Side-chain substitutions in a minibinder for a bacterial four-helix bundle protein

The target, a four-helix bundle protein from bacteria: MIKTFRDLEVYKESYELMIIVHKEVKKLPVYERNDLASQMRRASKSCPSNIAEGWAKRRFEKEFKRHLDAAIGSANEMEVHIETARDLNYWNKNLCEDLLKRYSYLGGKLNNLRNNWKTF

The starting binder, 64 residues long: GKENMSKKNQEDLEKMLKAYKKMIAKVIKLRAKYGKNSPEFQEEAAKLKKAAKIIVDFAEEKAQ

The predicted pose of the binder on its target:
Amino acid sequence: MIKTFRDLEVYKESYELMIIVHKEVKKLPVYERNDLASQMRRASKSCPSNIAEGWAKRRFEKEFKRHLDAAIGSANEMEVHIETARDLNYWNKNLCEDLLKRYSYLGGKLNNLRNNWKTF
Amino acid sequence: GKENMSKKNQEDLEKMLKAYKKMIAKVIKLRAKYGKNSPEFQEEAAKLKKAAKIIVDFAEEKAQ
Repeated sequence: MIKTFRDLEVYKESYELMIIVHKEVKKLPVYERNDLASQMRRASKSCPSNIAEGWAKRRFEKEFKRHLDAAIGSANEMEVHIETARDLNYWNKNLCEDLLKRYSYLGGKLNNLRNNWKTF
Repeated sequence: GKENMSKKNQEDLEKMLKAYKKMIAKVIKLRAKYGKNSPEFQEEAAKLKKAAKIIVDFAEEKAQ
């Protein structure tokens, strides 16, 4: 039963990913602290925040979809950042592959929610 | 690693990373506008990956 945004599968996954990202960015070199690490923290927080905000506005189809589009954009941005961490050898490949699959799946689930949401 | 480099090599690495950061921003915008399957995104993403290899090779070679 979906009573609050916290019951949404996309919210739970985006939140868990945000927590993982916040832990793993501590492994980035110091010179990335205000660059890649800062961008990854921001983008990973933005995803669940937009899901929660959009859920509050779900009676207004355009407003909900606008926030879901922002959440999708944040998930896509995280994929680019994780690829960067992989390609610059900041993170091991297994971590990156796991996070990339999870963010890609999250993006797909968000897109399905967005496209299938109807209000009358 | 970085503290083992000459000052000039550290400056060169930082310059490469600064340019790389601009490429990241471009790749993010292209993906948002055209999607991950678009040639616009894929061409720029390939450039980003190639640039990453150059940066890593430089850093590893000069960190002795």

The site is mostly helical and includes the target's hydrophobic Tyr31, Leu36, Val80 and Leu88, polar Asn76 and Thr84, and acidic Glu32, Asp35, Glu77, Glu79 and Asp87. The binder faces it with two helices. Each step alters the incumbent, meaning the best design so far, and is judged against it. All structures and changes in binding are computed predictions, not laboratory measurements.

Q: Is the target predicted to be bound less tightly with arginine in place of the binder's Tyr20?

A: Yes, less tightly. Tyr20, on the first helix, rests against the target's Thr84 and Leu88. Arginine instead forms salt bridges with the target's Glu32 and Asp35, and the binder shifts. Its second helix gains contacts, but its Lys21 and Ile24 lose theirs. The new charge pairs apparently cannot make up for the ring's packing, and the starting design stays.

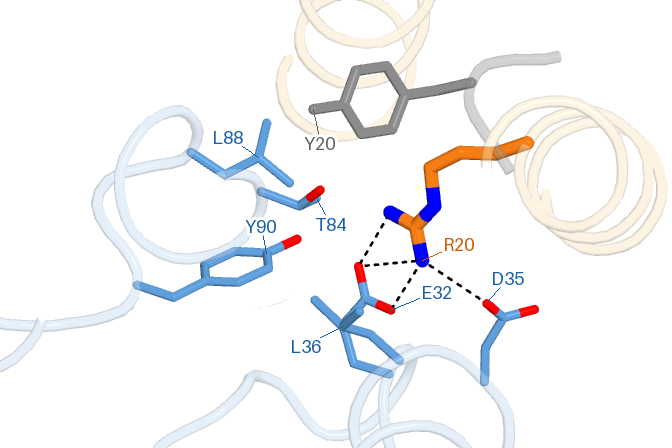
Arginine (orange) in place of Tyr20 (gray), with target residues including Glu32, Asp35, Thr84 and Leu88 in blue. In every panel, a dashed line is a polar contact in that particular model; a bond that most other predictions lack is treated as absent in the text.

Q: Does a variant with histidine in place of Lys21, alanine in place of Ile28 and aspartate in place of Val56 bind less well in the prediction?

A: Yes, far less well. Originally Lys21 pairs with the target's Asp35, Ile28 lies against its Glu77 and Val80, and Val56 against its Leu88 and Asn89. The variant cannot be placed reliably, so its contacts are unknown. Lost hydrophobic packing is plausible, but no single substitution can be blamed.

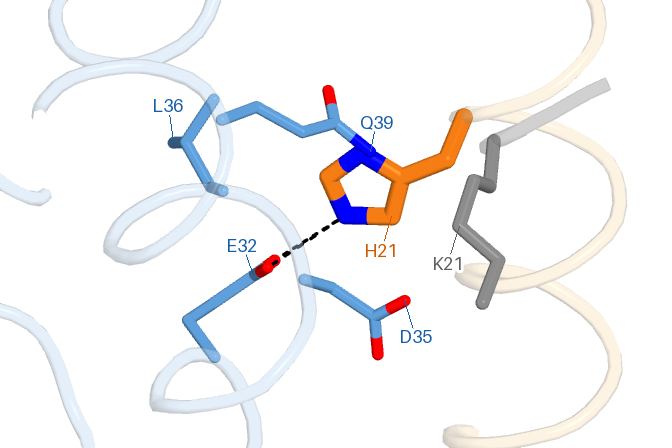
Histidine in place of Lys21, with the target's Glu32, Asp35, Leu36 and Gln39.

Q: Do tyrosine in place of Lys21, threonine in place of Arg31 and glutamine in place of Glu60 reduce predicted affinity?

A: Yes, it seems to decrease. Tyr21 gives up the salt bridge to the target's Asp35, but packs against Glu32, Asp35 and Leu36 and hydrogen bonds to Glu32. Thr31 still touches the target's Asn76, yet loses the hydrogen bond to it and the salt bridge to Glu79. Position 60 only grazes the target either way. The losses at 31 may outweigh the gains at 21, though this step cannot separate them.

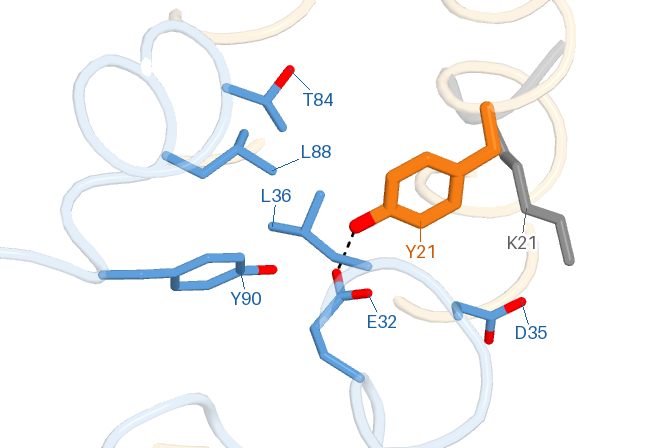
Tyrosine in place of Lys21, with target residues including Glu32, Asp35 and Leu36.

Q: Should we expect looser binding with serine in place of Lys2, tryptophan in place of Tyr20 and arginine in place of Lys36?

A: Yes, it is predicted to be much looser. Both lysines sit in binder loops with little or no target contact, whereas Tyr20 packs against the target's Thr84 and Leu88. The larger tryptophan may not fit there, but with several substitutions and no trustworthy model of the complex, that remains a guess.

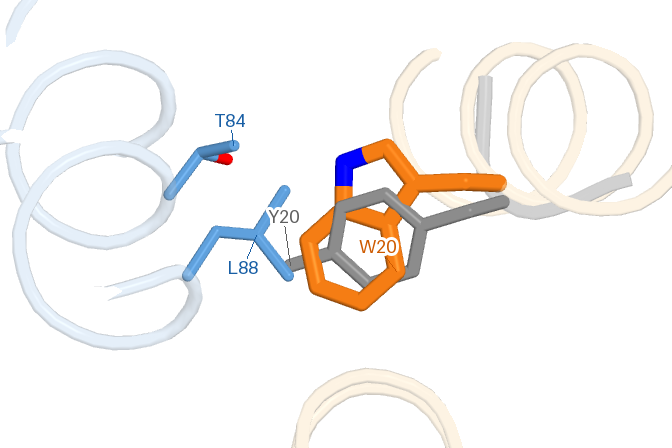
Tryptophan in place of Tyr20, with the target's Thr84 and Leu88.

Q: Is the variant with glutamine in place of Leu48 computed to bind less well than the incumbent?

A: Yes, far less well. Leu48, on the second helix, only brushes the target's Val80 and Thr84, and glutamine adds a hydrogen bond to Thr84, so the contacts do not explain the loss. Perhaps leucine supports the binder's own hydrophobic core, where an amide would be costly to bury.

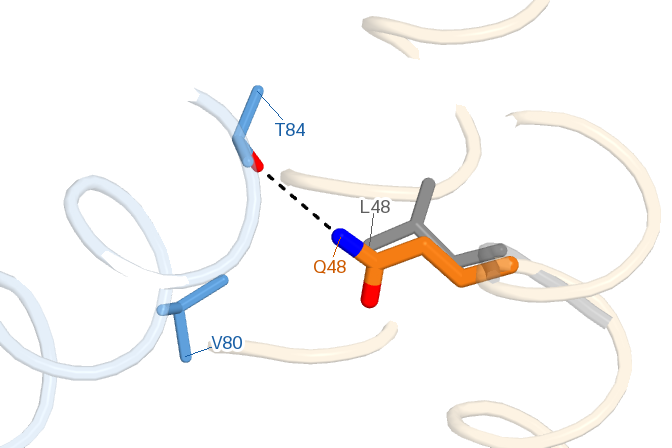
Glutamine in place of Leu48, with the target's Val80 and Thr84.

Q: Does histidine in place of Arg31 reduce the binder's modelled affinity?

A: Yes, it seems to fall sharply. From the first helix, arginine hydrogen bonds to the target's Asn76 and forms a salt bridge with Glu79. Histidine keeps only the packing against Asn76. Being shorter and mostly uncharged, it probably lacks both the reach and the charge this spot favors.

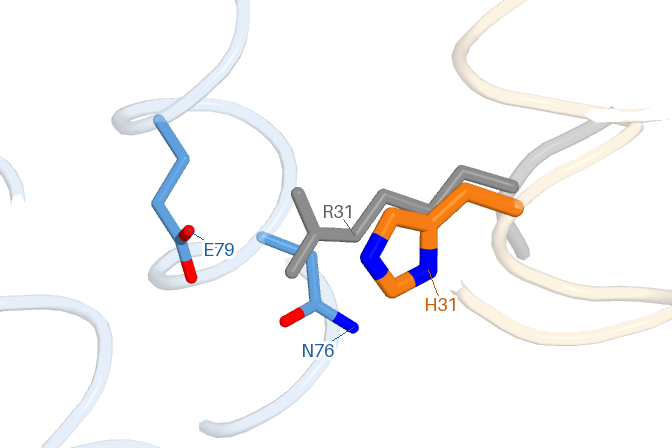
Histidine in place of Arg31, with the target's Asn76 and Glu79.

Q: Will the target be held less tightly, by prediction, with threonine in place of Ile28?

A: Yes, much less tightly. Isoleucine lies against the target's Glu77 and Val80, while threonine hardly reaches Val80. Along the same helix, Tyr20 and Val27 lose packing against the target's Thr84 and Val80 respectively, and Arg31 loses its hydrogen bond. A smaller, polar side chain here appears to loosen the helix's seating.

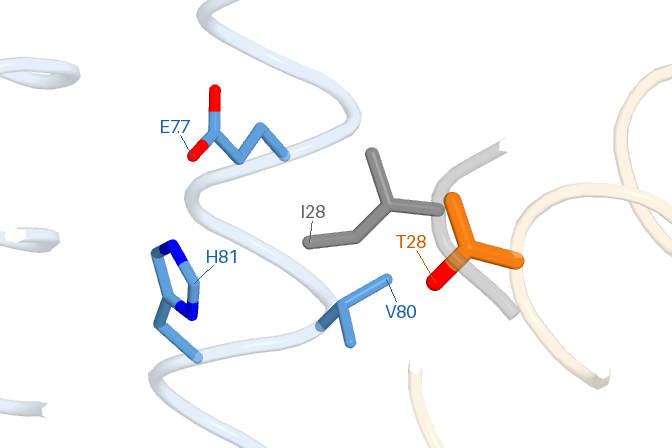
Threonine in place of Ile28, with the target's Glu77, Val80 and His81.

Q: Does the variant with asparagine in place of Val27 bind less well in the model?

A: Yes, far less well. Valine's packing against the target's Val80 dwindles to a glancing touch, and the binder's Arg31 again loses its hydrogen bond. A new one between the binder's Lys36 and the target's Ser104 does not compensate. Val80 offers an amide no side-chain partner, which likely makes asparagine a poor neighbor.

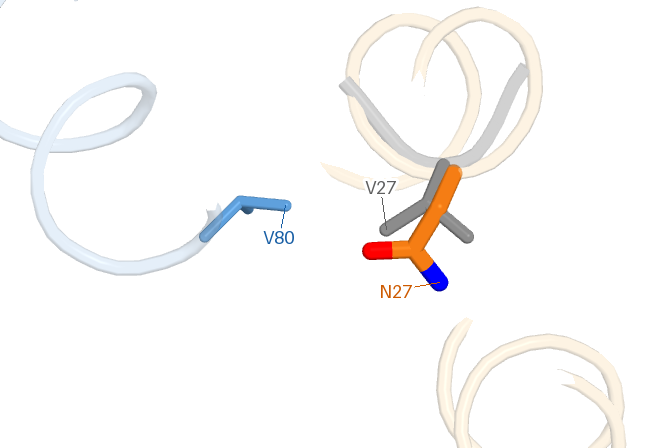
Asparagine in place of Val27, with the target's Val80.

Q: Does leucine in place of Ala52 lower the expected affinity?

A: Yes, it seems to drop steeply. Alanine's methyl group, on the second helix, sits against the target's Asp87. The leucine variant yields no dependable bound arrangement to inspect, but the gap may be too narrow for a bulky side chain.

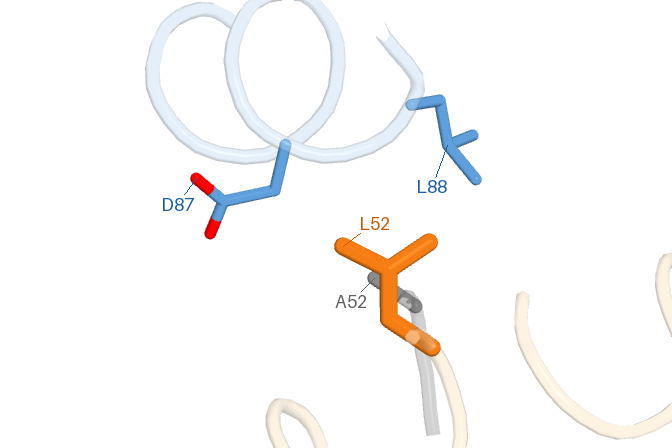
Leucine in place of Ala52, with the target's Asp87 and Leu88.

Q: Is the target predicted to be bound less tightly with leucine in place of Ile28?

A: No, about equally tightly. Leucine packs against the target's Glu77 and Val80 just as isoleucine does. Set beside threonine, this suggests that hydrophobic character matters more here than exact shape. The starting design remains the incumbent.

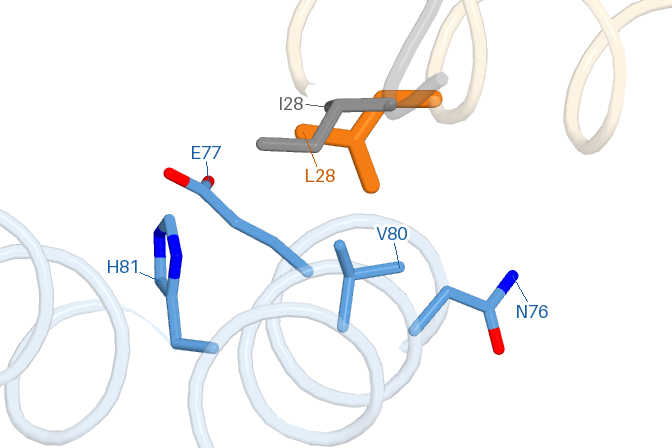
Leucine in place of Ile28, with the target's Asn76, Glu77, Val80 and His81.

Q: Does the variant with only histidine in place of Lys21 bind less well than the incumbent, as computed?

A: No, it is predicted to bind better. The salt bridge to the target's Asp35 goes, but the ring lies against Glu32, Asp35 and Leu36 and hydrogen bonds to Glu32. This broader fit seems worth more than the charge pair. Tyrosine made similar contacts, so both earlier combinations at this position may have suffered from their other substitutions. His21 is carried forward.

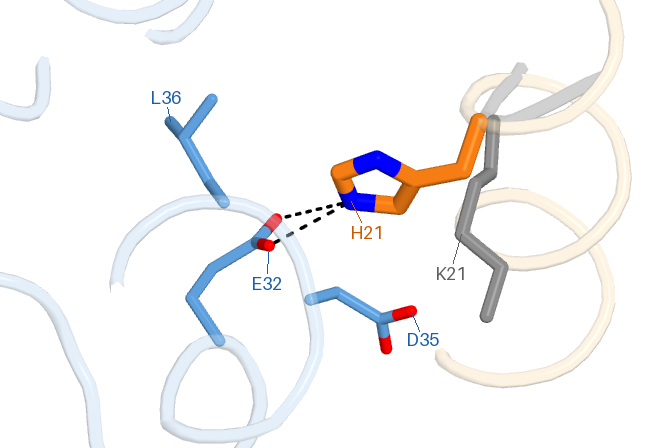
Histidine in place of Lys21, with the target's Glu32, Asp35 and Leu36.

Q: Does tyrosine in place of Leu17 reduce predicted affinity?

A: Yes, it seems to decrease. Tyrosine keeps this first-helix position's packing against the target's Tyr31 and adds a hydrogen bond to it. Elsewhere, the binder's Ala52 gains contact with the target's Leu88, while its Ile24 parts from the target's Thr84. The larger ring may nudge the helix, though the contacts give no clear explanation. Leu17 stays.

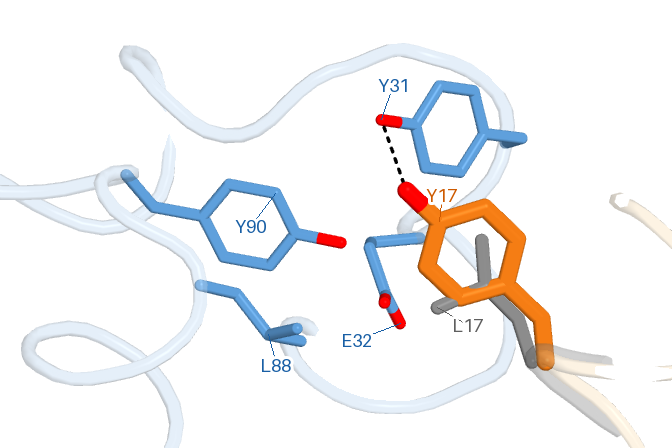
Tyrosine in place of Leu17, with the target's Tyr31, Glu32, Leu88 and Tyr90.

Q: Will modelled binding be less tight with asparagine in place of His21, tyrosine in place of Val27 and lysine in place of Ala52?

A: Yes, far less tight. How this variant would sit is uncertain. It removes the ring beside the target's Glu32 and puts large side chains where small ones met the target's Val80 and Asp87. Crowding is a reasonable inference, but each substitution's share is unknown.

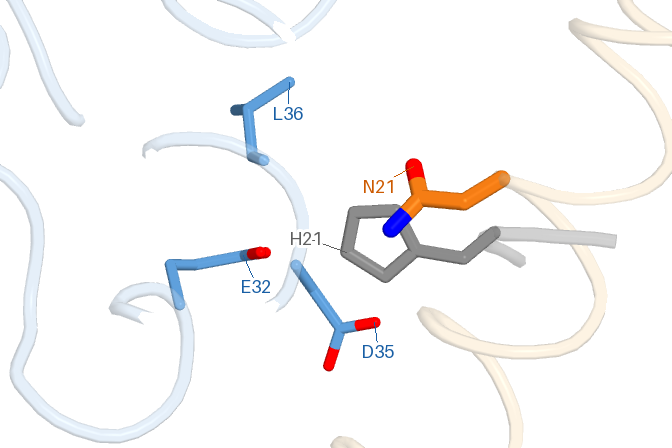
Asparagine in place of His21, with the target's Glu32, Asp35 and Leu36.

Q: Is the variant with glycine in place of Ala52 expected to bind less well?

A: No, about as well. Without the methyl group, the position only skims the target's Asp87 and Leu88. Given the leucine result, smallness seems to count for more than alanine's packing against Asp87. The incumbent keeps Ala52.

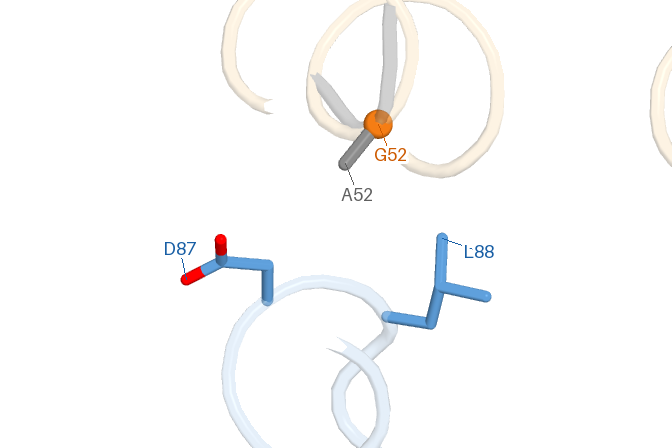
Glycine in place of Ala52, with the target's Asp87 and Leu88.

Q: Does phenylalanine in place of Lys2 reduce computed affinity?

A: No, it seems to increase. Lysine, in the loop at the binder's amino terminus, has no lasting contact with the target. Phenylalanine settles against the target's Tyr31, plausibly shielding aromatic surface from water and extending the interface. Phe2 joins His21 in the incumbent.

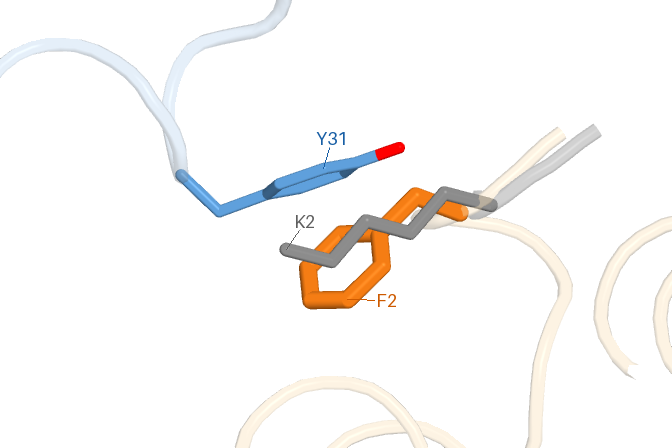
Phenylalanine in place of Lys2, with the target's Tyr31.

Q: Is the target predicted to be held less tightly with arginine in place of Ile24?

A: No, about equally tightly. Arginine retains this first-helix position's packing against the target's Thr84 and adds hydrogen bonds to Gln39 and His81. The binder's Tyr20 and Arg31 gain contacts too, but its His21 and Val27 lose packing against the target's Leu36 and Val80 respectively. Gains and losses appear to cancel, and the incumbent is unchanged.

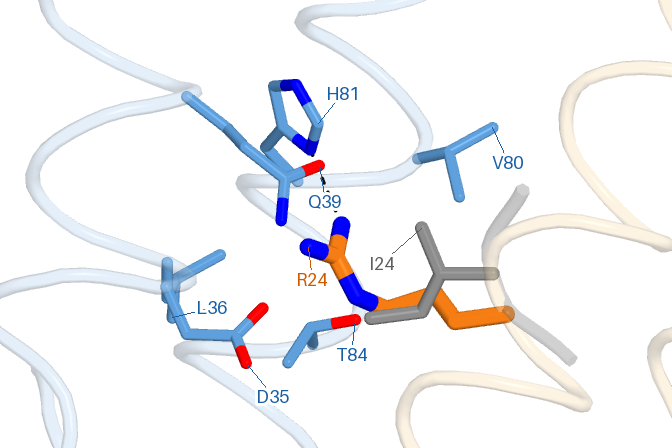
Arginine in place of Ile24, with target residues including Gln39, His81 and Thr84.

Q: Does a variant with leucine in place of Glu14, arginine in place of Ile24 and valine in place of Ile28 bind less well in the model?

A: No, it is predicted to bind better. On the first helix, Leu14 packs against the target's Tyr31, which glutamate scarcely reached. Arg24 now forms a salt bridge with the target's Asp35, hydrogen bonds to His81 and lies along Leu36 and Thr84. Val28 preserves the contacts with the target's Glu77 and Val80. The binder's Tyr20 gains a hydrogen bond to the target's Thr84, while its His21 and Arg31 adjust their packing. Since arginine alone was neutral, the gain may come from Leu14, Val28 or the combination. All three are carried forward.

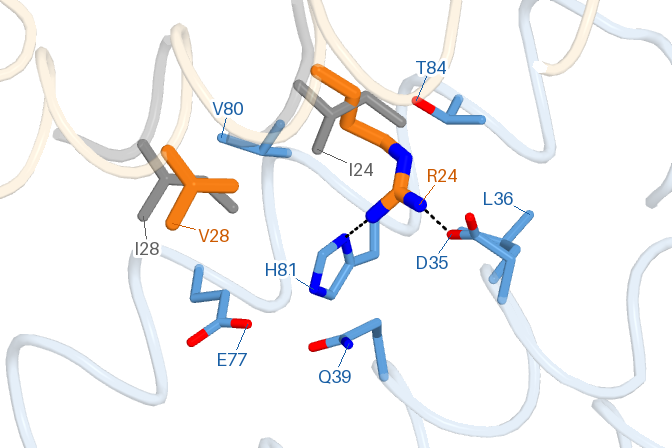
Arginine in place of Ile24 and valine in place of Ile28, with target residues including Asp35, Glu77, Val80, His81 and Thr84.

Q: Do tryptophan in place of Phe2, phenylalanine in place of Leu17 and lysine in place of Arg24 reduce predicted affinity?

A: Yes, it seems to decrease. Trp2 still meets the target's Tyr31, and Phe17 still meets its Tyr31 and Leu88. Lys24 hydrogen bonds to the target's Gln39 and His81 and packs against Val80 and Thr84, but lacks the salt bridge to Asp35. The binder's Arg31 also loses packing against the target's Glu79. Those losses or the bulkier rings could be responsible, and none of these substitutions is kept.

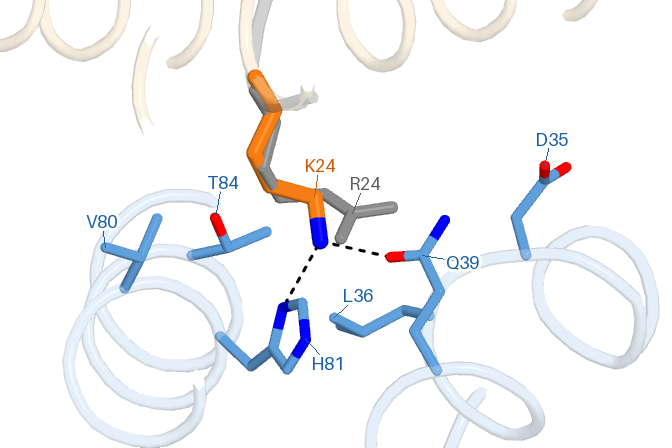
Lysine in place of Arg24, with target residues including Asp35, Gln39, Val80, His81 and Thr84.

The best design overall carries Phe2, Leu14, His21, Arg24 and Val28, and is predicted to bind far better than the start, with a confidently modelled interface. Its sequence is: GFENMSKKNQEDLLKMLKAYHKMRAKVVKLRAKYGKNSPEFQEEAAKLKKAAKIIVDFAEEKAQ

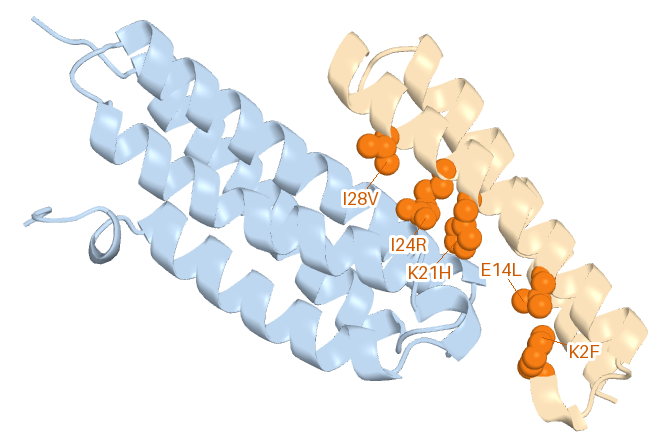
The whole final complex, with the target pale blue, the binder pale orange and the side chains that differ from the start as orange spheres.

The predictions favor a binder whose first helix carries most of the interface. They favor hydrophobic side chains at binder positions 2, 14 and 17 around the target's Tyr31, tyrosine at 20 against its Thr84 and Leu88, and aliphatic residues at 27 and 28 over its Val80. Among polar residues, they favor histidine at 21 for the target's Glu32 and arginine at 31 for its Asn76 and Glu79, and they accommodate arginine at 24 between its Asp35 and His81. On the second helix, they favor leucine at 48 and a very small residue at 52, while the best design retains Ile55 and Val56 against the target's Leu88 and Lys49 paired with its Asp87.

The predictions argue against polar replacements at binder positions 27, 28 and 48, bulk at 52, tyrosine at 17, arginine at 20 and a shorter side chain at 31, even when the substitution brings a new hydrogen bond or salt bridge.